Q: Which surface of the target, a proteinase inhibitor from rosid plants, does this antibody Fv cover?

The target sequence: MHYHKKSDTAGEGMKSSWPELVGKRGEEAKDIIDRENTKVKAEIISEDAIVLAVVVCERVYVRVNDCGIVTQTPFVG

The starting Fv: VH: EVQLVQSGAEVKKPGASVKVSCKASGYNFIIHPVHWVRQAPGQGLEWIGGIYVVVGLTKYRQKFQGRVTMTADTSTSTVYMELSSLRSEDTAVYYCARLFSKDPYILDGNWLDVWGQGTLVTVSS VL: DVQVTQSPSSLSASVGDRVTITCRSSQSISHLLANKYLSWYLHKPGKAPQLLIYESSTRYSGVPDRFSGSGSGTDFTLTISSLQPEDFATYYCMQQYGQIATFGQGTKVEIK

Predicted structure:
Amino acid sequence: MHYHKKSDTAGEGMKSSWPELVGKRGEEAKDIIDRENTKVKAEIISEDAIVLAVVVCERVYVRVNDCGIVTQTPFVG
Amino acid sequence: EVQLVQSGAEVKKPGASVKVSCKASGYNFIIHPVHWVRQAPGQGLEWIGGIYVVVGLTKYRQKFQGRVTMTADTSTSTVYMELSSLRSEDTAVYYCARLFSKDPYILDGNWLDVWGQGTLVTVSS
Amino acid sequence: DVQVTQSPSSLSASVGDRVTITCRSSQSISHLLANKYLSWYLHKPGKAPQLLIYESSTRYSGVPDRFSGSGSGTDFTLTISSLQPEDFATYYCMQQYGQIATFGQGTKVEIK
């Protein structure tokens, strides 16, 4: 993964994976992710959504089932 | 400018096949899926299926499964829809439309923003 | 497959009227997803359909302010705040889910 590096600590060493959020509500997970890493934006998508295989450093997909429950570990990229 | 230009009207007999083309221009043809929608006389819009060129996926409404095939020719930026075993009920105007997303990395949850001009297919004995 | 039901099937209205059309999806999915996948179209005879509203409430470029969309989950509404002569047409909602798209049966808006 490559992105334009800023000189401060906000984007460095930031949490990049949230296995503890599997089973949480999608909205809760989104809020936690956005709070815990201010350099990313979480986006809720369907667990079976088709996405391009491109790593994006400022993005976390939160995959939810039909009930809005997180089914896969969210991670940066 | 973004355009979808379809092939001309067709007249077919029951039992035949028809292949309608939809040529894309003005955008990255491979990334954005193309969907096909028809309207028979006196009827509403009916989704037929879609082709997701970048991932090699086709999806069809179950009613058309086994009779419809969607293909793409990337060298000409053209999508084709072929419907076989035609019946009089297949008389309709057929539209192609671009499935668009504001997130270029997500192919689901989109809308049909640019439409072809339509192709009338008449099935008569 | 998802079933999408529009109401009413047709209506008669005068220029200047407020018109409300509803769309109900048979698929029970989280509102977190349903709103992303709902769009509204206008269709006139002899013309291709035209996108009006995407993601349930966002107007497409060039669509007049009198058109608005609302709703969530399984129930969605298109409102035309003051009907104009060019608005007499058939309106469709469409929901995409699991790469399958489903149109409502349409609502024909006619001159009273």

A: It covers a strand and the largely hydrophobic loop after it, from Glu43 to Val56, along with Tyr61, a loop around Asp66 and a little of a helix. The heavy chain's CDR-H3 pairs backbones with the hydrophobic loop, while the light chain's CDR-L1 lies by the helix and Asp66. All structures and binding effects here are computed, not measured.

Binder residues are marked HC for heavy chain or LC for light chain and numbered sequentially along each. Unmarked residues are the target's.

Q: What does HC I106V/D108E do?

A: This mutant is a better predicted binder and becomes the current lead. HC Val106 keeps isoleucine's contact with Tyr61 and adds Ile45. HC Asp108 rested against Ala49 and Ile50, whereas the longer glutamate hydrogen-bonds to Ser46. HC Asp103 also gains a hydrogen bond to Tyr61, though two other contacts with Ile50 fade. Either swap could be responsible.

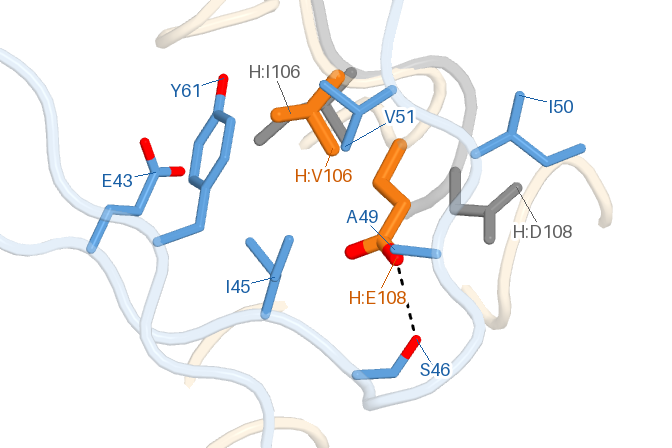
HC I106V/D108E near Ile45, Ser46 and Tyr61, with old side chains gray, new ones orange and target residues blue. Only one of the repeated predictions is pictured each time, with dashes for its possible hydrogen bonds; only those that persist from model to model count as bonds in the text.

Q: How about HC I31D with LC L32V?

A: Predicted binding is about the same, so the lead stays. HC position 31 makes no lasting contact either way. LC Leu32 lay against Gly26, Glu27 and Ile44, but the valine meets Asp66 in a shifted pose. New heavy-chain contacts with Val51 and Leu52 may offset losing the Ser46 hydrogen bond and the salt bridge from LC Lys36 to Glu43.

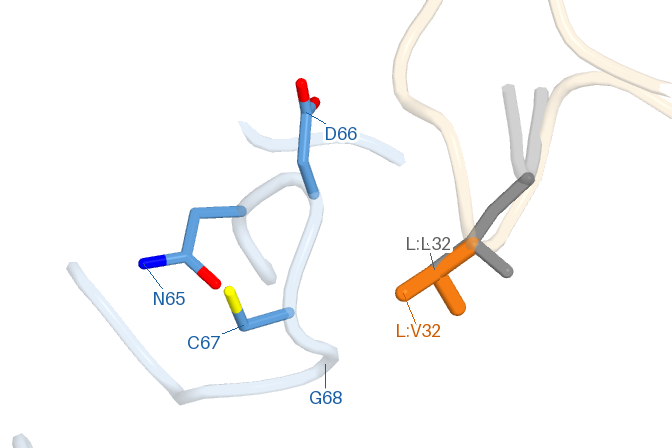
LC L32V near Asp66 and Cys67, with the old binder laid onto the new pose.

Q: And HC E108L with LC Q99L?

A: Predicted binding is weaker, and the pair is dropped. HC Leu108 reaches Ile45, but its side chain cannot hydrogen-bond to Ser46, and the Glu43 salt bridge goes too. LC position 99 only grazes Ile50 before and after. New contacts with Asp48 and Ile50 elsewhere apparently fail to compensate.

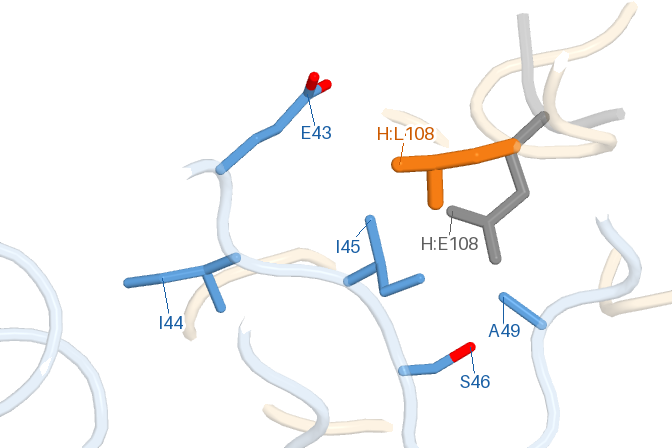
HC E108L beside Ile45, Ser46 and Ala49.

Q: What happens with HC V54G/L107W?

A: It is a poorer predicted binder than the lead. Glycine removes the contact between HC Val54, in CDR-H2, and Leu52. HC Trp107 keeps leucine's backbone hydrogen bond and packing at Ile50 and also touches Leu52. The lost valine or the ring's bulk could be the cost.

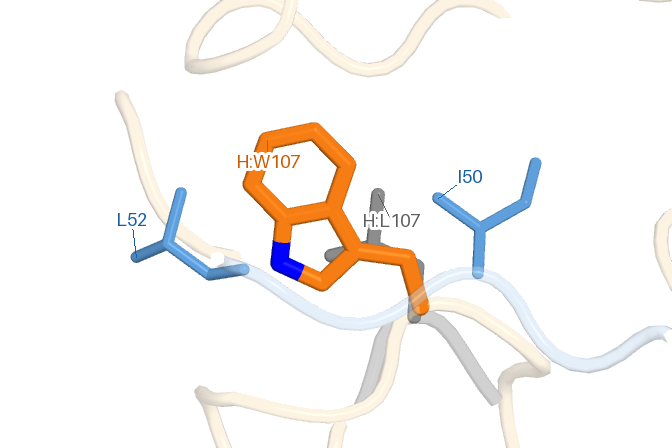
HC L107W beside Ile50 and Leu52.

Q: What about HC L107G with LC S28R?

A: Predicted binding is much weaker, and the complex is too uncertain to describe new contacts. In the lead, HC Leu107 sits against Ile50, while LC Ser28 merely brushes Asp66. Glycine removes that hydrophobic side chain and may loosen the paired backbone, though the arginine could also contribute.

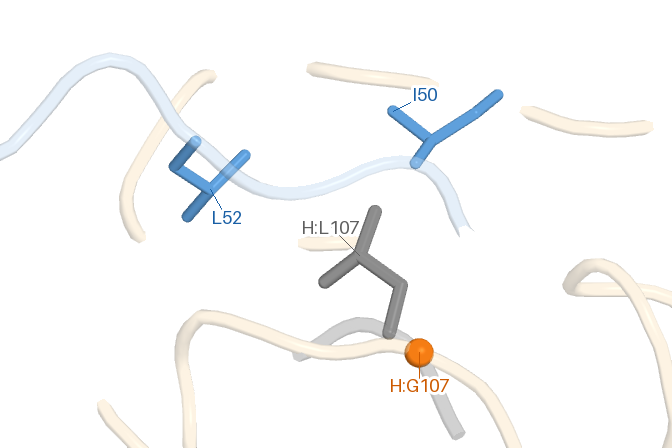
The site of HC L107G, with Ile50 and Leu52.

Q: How does HC L99A with LC Y97R fare?

A: The pair is computed to be favorable and joins the current lead. LC Tyr97, in CDR-L3, had no stable contact in the previous lead, but the positively charged arginine forms a salt bridge with Asp66. HC position 99 has no regular partner either way, so the bridge is the likelier explanation. Meanwhile, HC Glu108 adds a hydrogen bond to the Ser46 backbone, and HC Tyr105 loses touch with Val56.

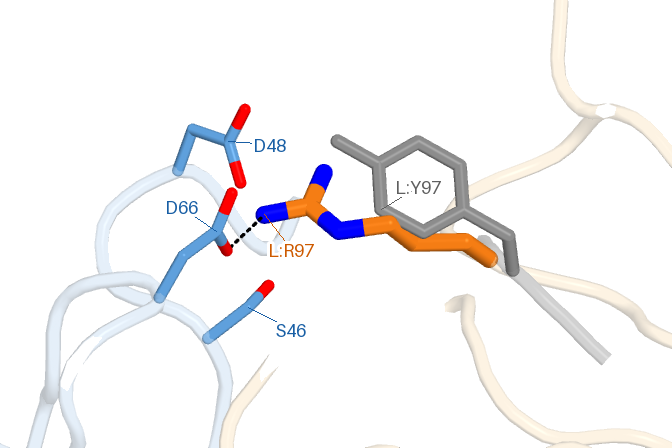
LC Y97R with Ser46, Asp48 and Asp66.

Q: And HC Y105I/V106M?

A: This is a far poorer predicted binder, with no reliable placement on the target. In the lead, HC Tyr105 bonds to the Leu52 backbone and covers Leu52 and the target's Val54, while HC Val106 nestles among Ile45, Val51 and Tyr61. Both replacements are hydrophobic, which suggests that shape matters here too.

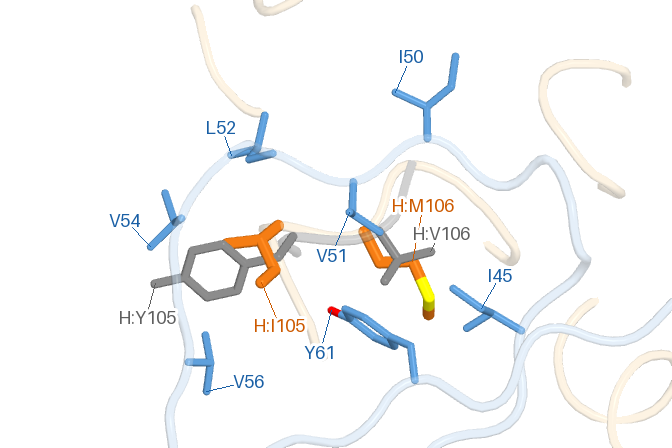
The sites of HC Y105I/V106M, with the target's Ile45, Leu52, Val54 and Tyr61.

Q: What does HC D103N with LC G98N do?

A: Predicted binding is essentially unchanged, and neither swap is kept. HC Asn103 replaces a close approach of two negative charges with a hydrogen bond to Glu43, retaining the bond to Tyr61. LC Asn98 skims Ser46, Asp48 and Ala49, where glycine had no firm contact. The contacts do not explain why removing the repulsion brings no gain.

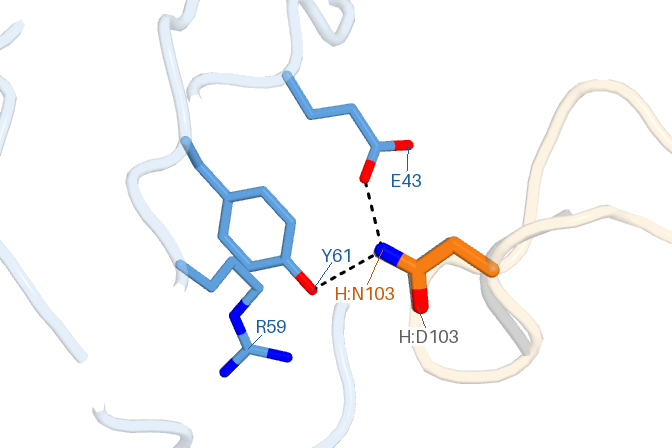
HC D103N beside Glu43, Arg59 and Tyr61.

Q: How about HC D103M with LC K36V?

A: That is computed to be strongly unfavorable. HC Met103 still touches Glu43 but loses the Tyr61 hydrogen bond, and LC Val36 cannot replace lysine's bond to the Ile44 backbone. The pose shifts, bringing HC Glu108 close to the similarly charged Asp48. Those two polar links may together help position the Fv.

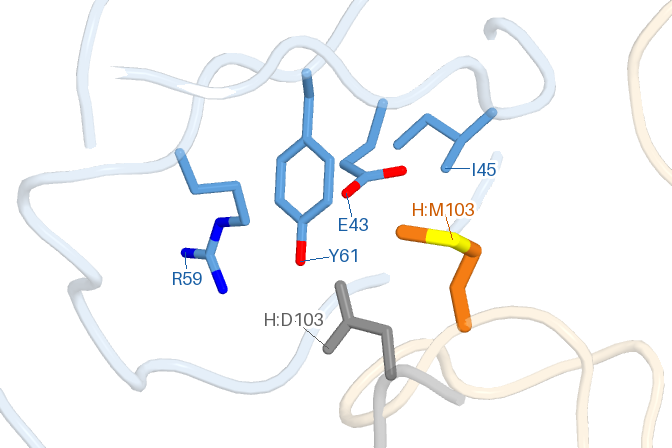
HC D103M with Glu43, Ile45 and Tyr61.

Q: And HC E108N with LC L32N?

A: It is a comparable predicted binder, so the lead stands. In a shifted pose, HC Asn108 trades the Ser46 bonds for hydrogen bonds to the backbones of Asp48 and Ile50. LC Asn32 leaves leucine's patch by the helix and bonds to Glu47. One set of contacts seems to substitute for another.

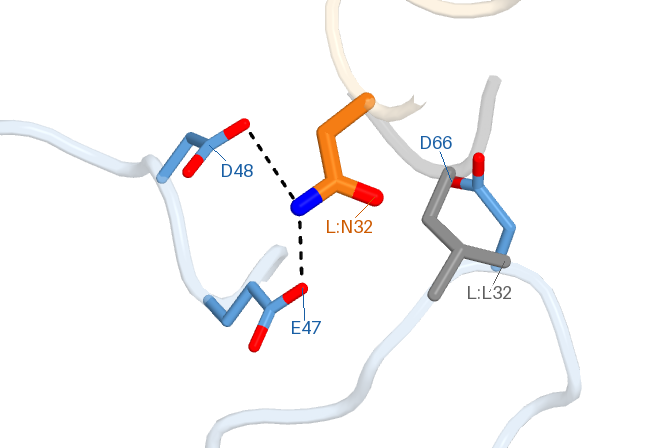
LC L32N near Glu47, Asp48 and Asp66, with the old binder superimposed on the new pose.

Q: What comes of HC D103S with LC S30P?

A: Predicted binding is weaker. HC Ser103 hydrogen-bonds to Glu43 but gives up Tyr61. LC Ser30 paired backbones with Asp66 and touched Cys67, whereas proline only grazes Asp66. Proline restricts the backbone and lacks an amide hydrogen, a plausible cause, though either swap may contribute.

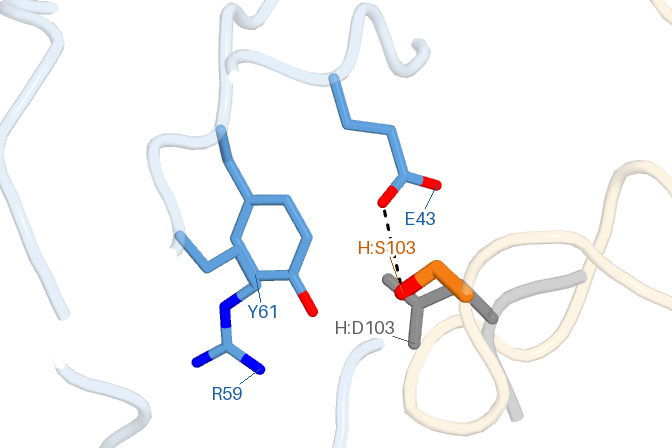
HC D103S near Glu43, Arg59 and Tyr61.

Q: What about HC L57Y/Y105G?

A: This mutant is a much poorer predicted binder. HC position 57 stays at the fringe of Ile50. HC Gly105 keeps the backbone bond to Leu52 but loses the ring's packing against Leu52 and the target's Val54. Backbone pairing alone therefore seems insufficient.

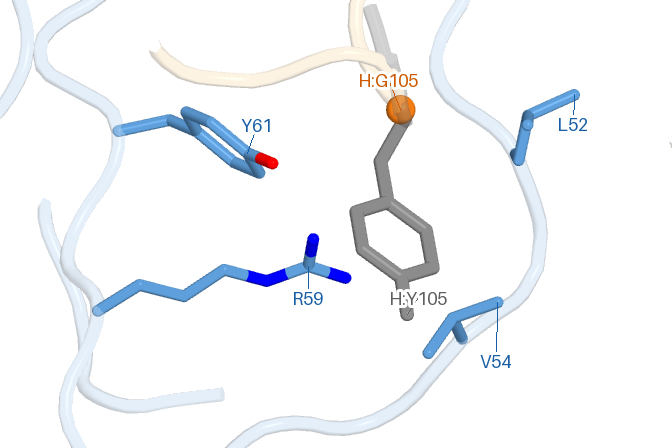
HC Y105G with the target's Leu52, Val54 and Tyr61.

Q: And HC N110L with LC T58N?

A: Predicted binding is stronger, making this the current lead. Neither position, in CDR-H3 and CDR-L2 respectively, holds a contact with the target before or after, so the contacts offer no explanation. An indirect effect on loop shape is possible.

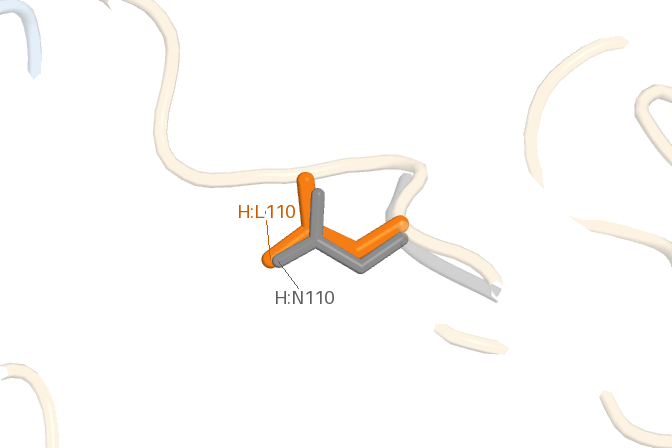
HC N110L, with no target residue close enough to draw.

Q: How does HC L107I/E108H fare?

A: It is computed to be highly unfavorable. HC Ile107 preserves leucine's interactions with Ile50 and adds Leu52. HC His108 loses both Ser46 bonds and leans on Ile45, which HC Val106 and LC Leu33 no longer touch. The ring may crowd them out, although isoleucine's branching near the backbone could matter too.

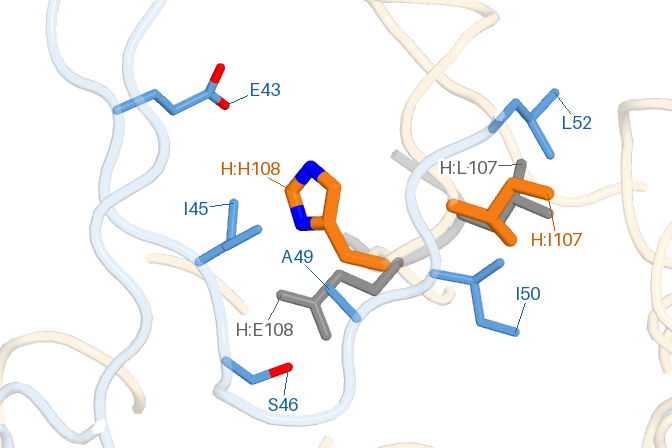
HC L107I/E108H with Ile45, Ser46, Ile50 and Leu52.

Q: What does HC V106L with LC L32I do?

A: Predicted binding holds level, and the lead is retained. HC Leu106 keeps Ile45 but loses Val51 and Tyr61, while LC Ile32 keeps Ile44 but loses the helix. In possible compensation, HC Leu107 reaches Leu52 and LC Lys36 forms a salt bridge with Glu43.

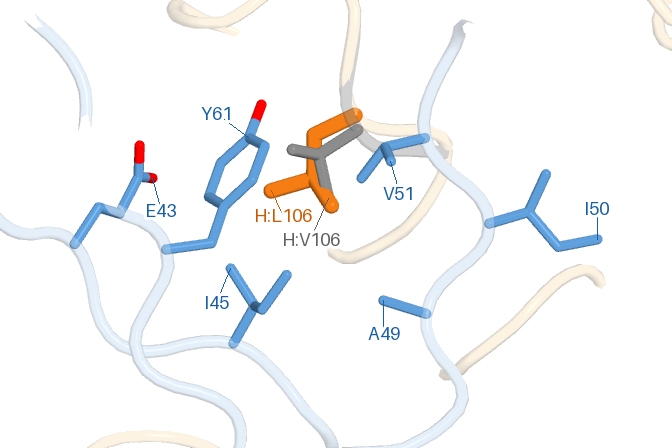
HC V106L among Ile45, Val51 and Tyr61.

Q: And LC S30T/Y37F?

A: The pair is computed to be roughly neutral and is not adopted. LC Thr30 preserves serine's backbone bond to Asp66 and extends its packing from Cys67 to Asp66 and Gly68. LC position 37 only brushes Ser46, with or without its hydroxyl. Both conservative swaps appear tolerated.

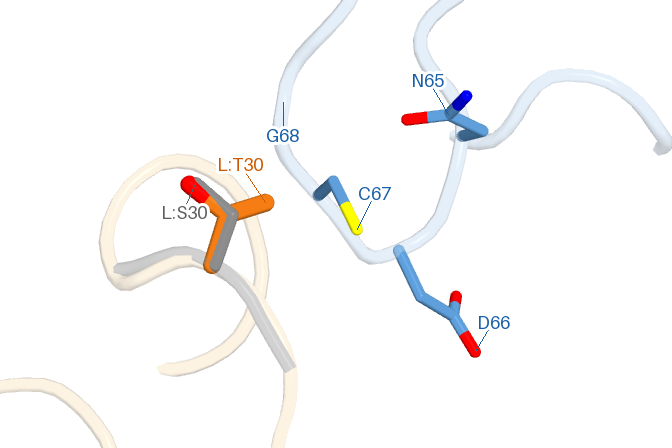
LC S30T beside Asp66, Cys67 and Gly68.

Q: Which design is best overall?

A: The one carrying HC L99A/I106V/D108E/N110L and LC T58N/Y97R. Its predicted binding is far stronger than the starting Fv's, with moderate confidence in the modelled interface.

Its sequence: VH: EVQLVQSGAEVKKPGASVKVSCKASGYNFIIHPVHWVRQAPGQGLEWIGGIYVVVGLTKYRQKFQGRVTMTADTSTSTVYMELSSLRSEDTAVYYCARAFSKDPYVLEGLWLDVWGQGTLVTVSS VL: DVQVTQSPSSLSASVGDRVTITCRSSQSISHLLANKYLSWYLHKPGKAPQLLIYESSNRYSGVPDRFSGSGSGTDFTLTISSLQPEDFATYYCMQQRGQIATFGQGTKVEIK

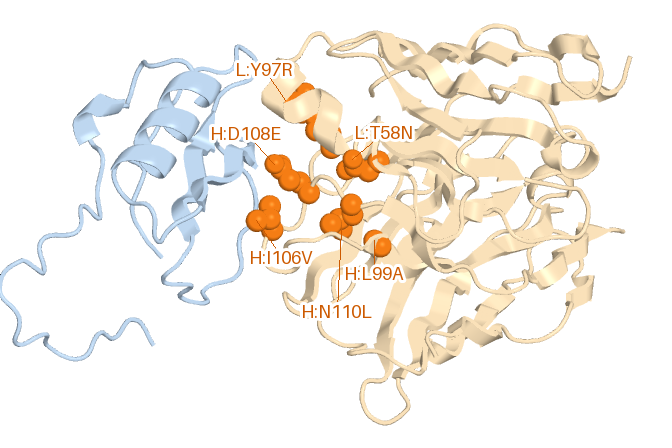
The whole final complex, with the target pale blue, the binder pale orange and side chains that differ from the start as orange spheres.

Q: So what does this target want from a binder?

A: The predictions favor a CDR-H3 that pairs backbones with Ile50 and Leu52 and covers the surrounding hydrophobic surface, using tyrosine at HC 105, an aliphatic residue such as valine at HC 106 and leucine at HC 107. On either side they favor hydrogen bonding: aspartate or asparagine at HC 103 toward Tyr61, and glutamate or asparagine at HC 108.

On the light chain, they favor arginine at LC 97 facing Asp66, serine or threonine at LC 30, and keeping LC Leu33 and LC Lys36 against the strand. LC 32 is more forgiving.

They disfavor glycine at HC 105 or 107, proline at LC 30, leucine or histidine at HC 108, and making HC 103 and LC 36 both hydrophobic. Because the swaps come in pairs, each single-position preference remains an inference.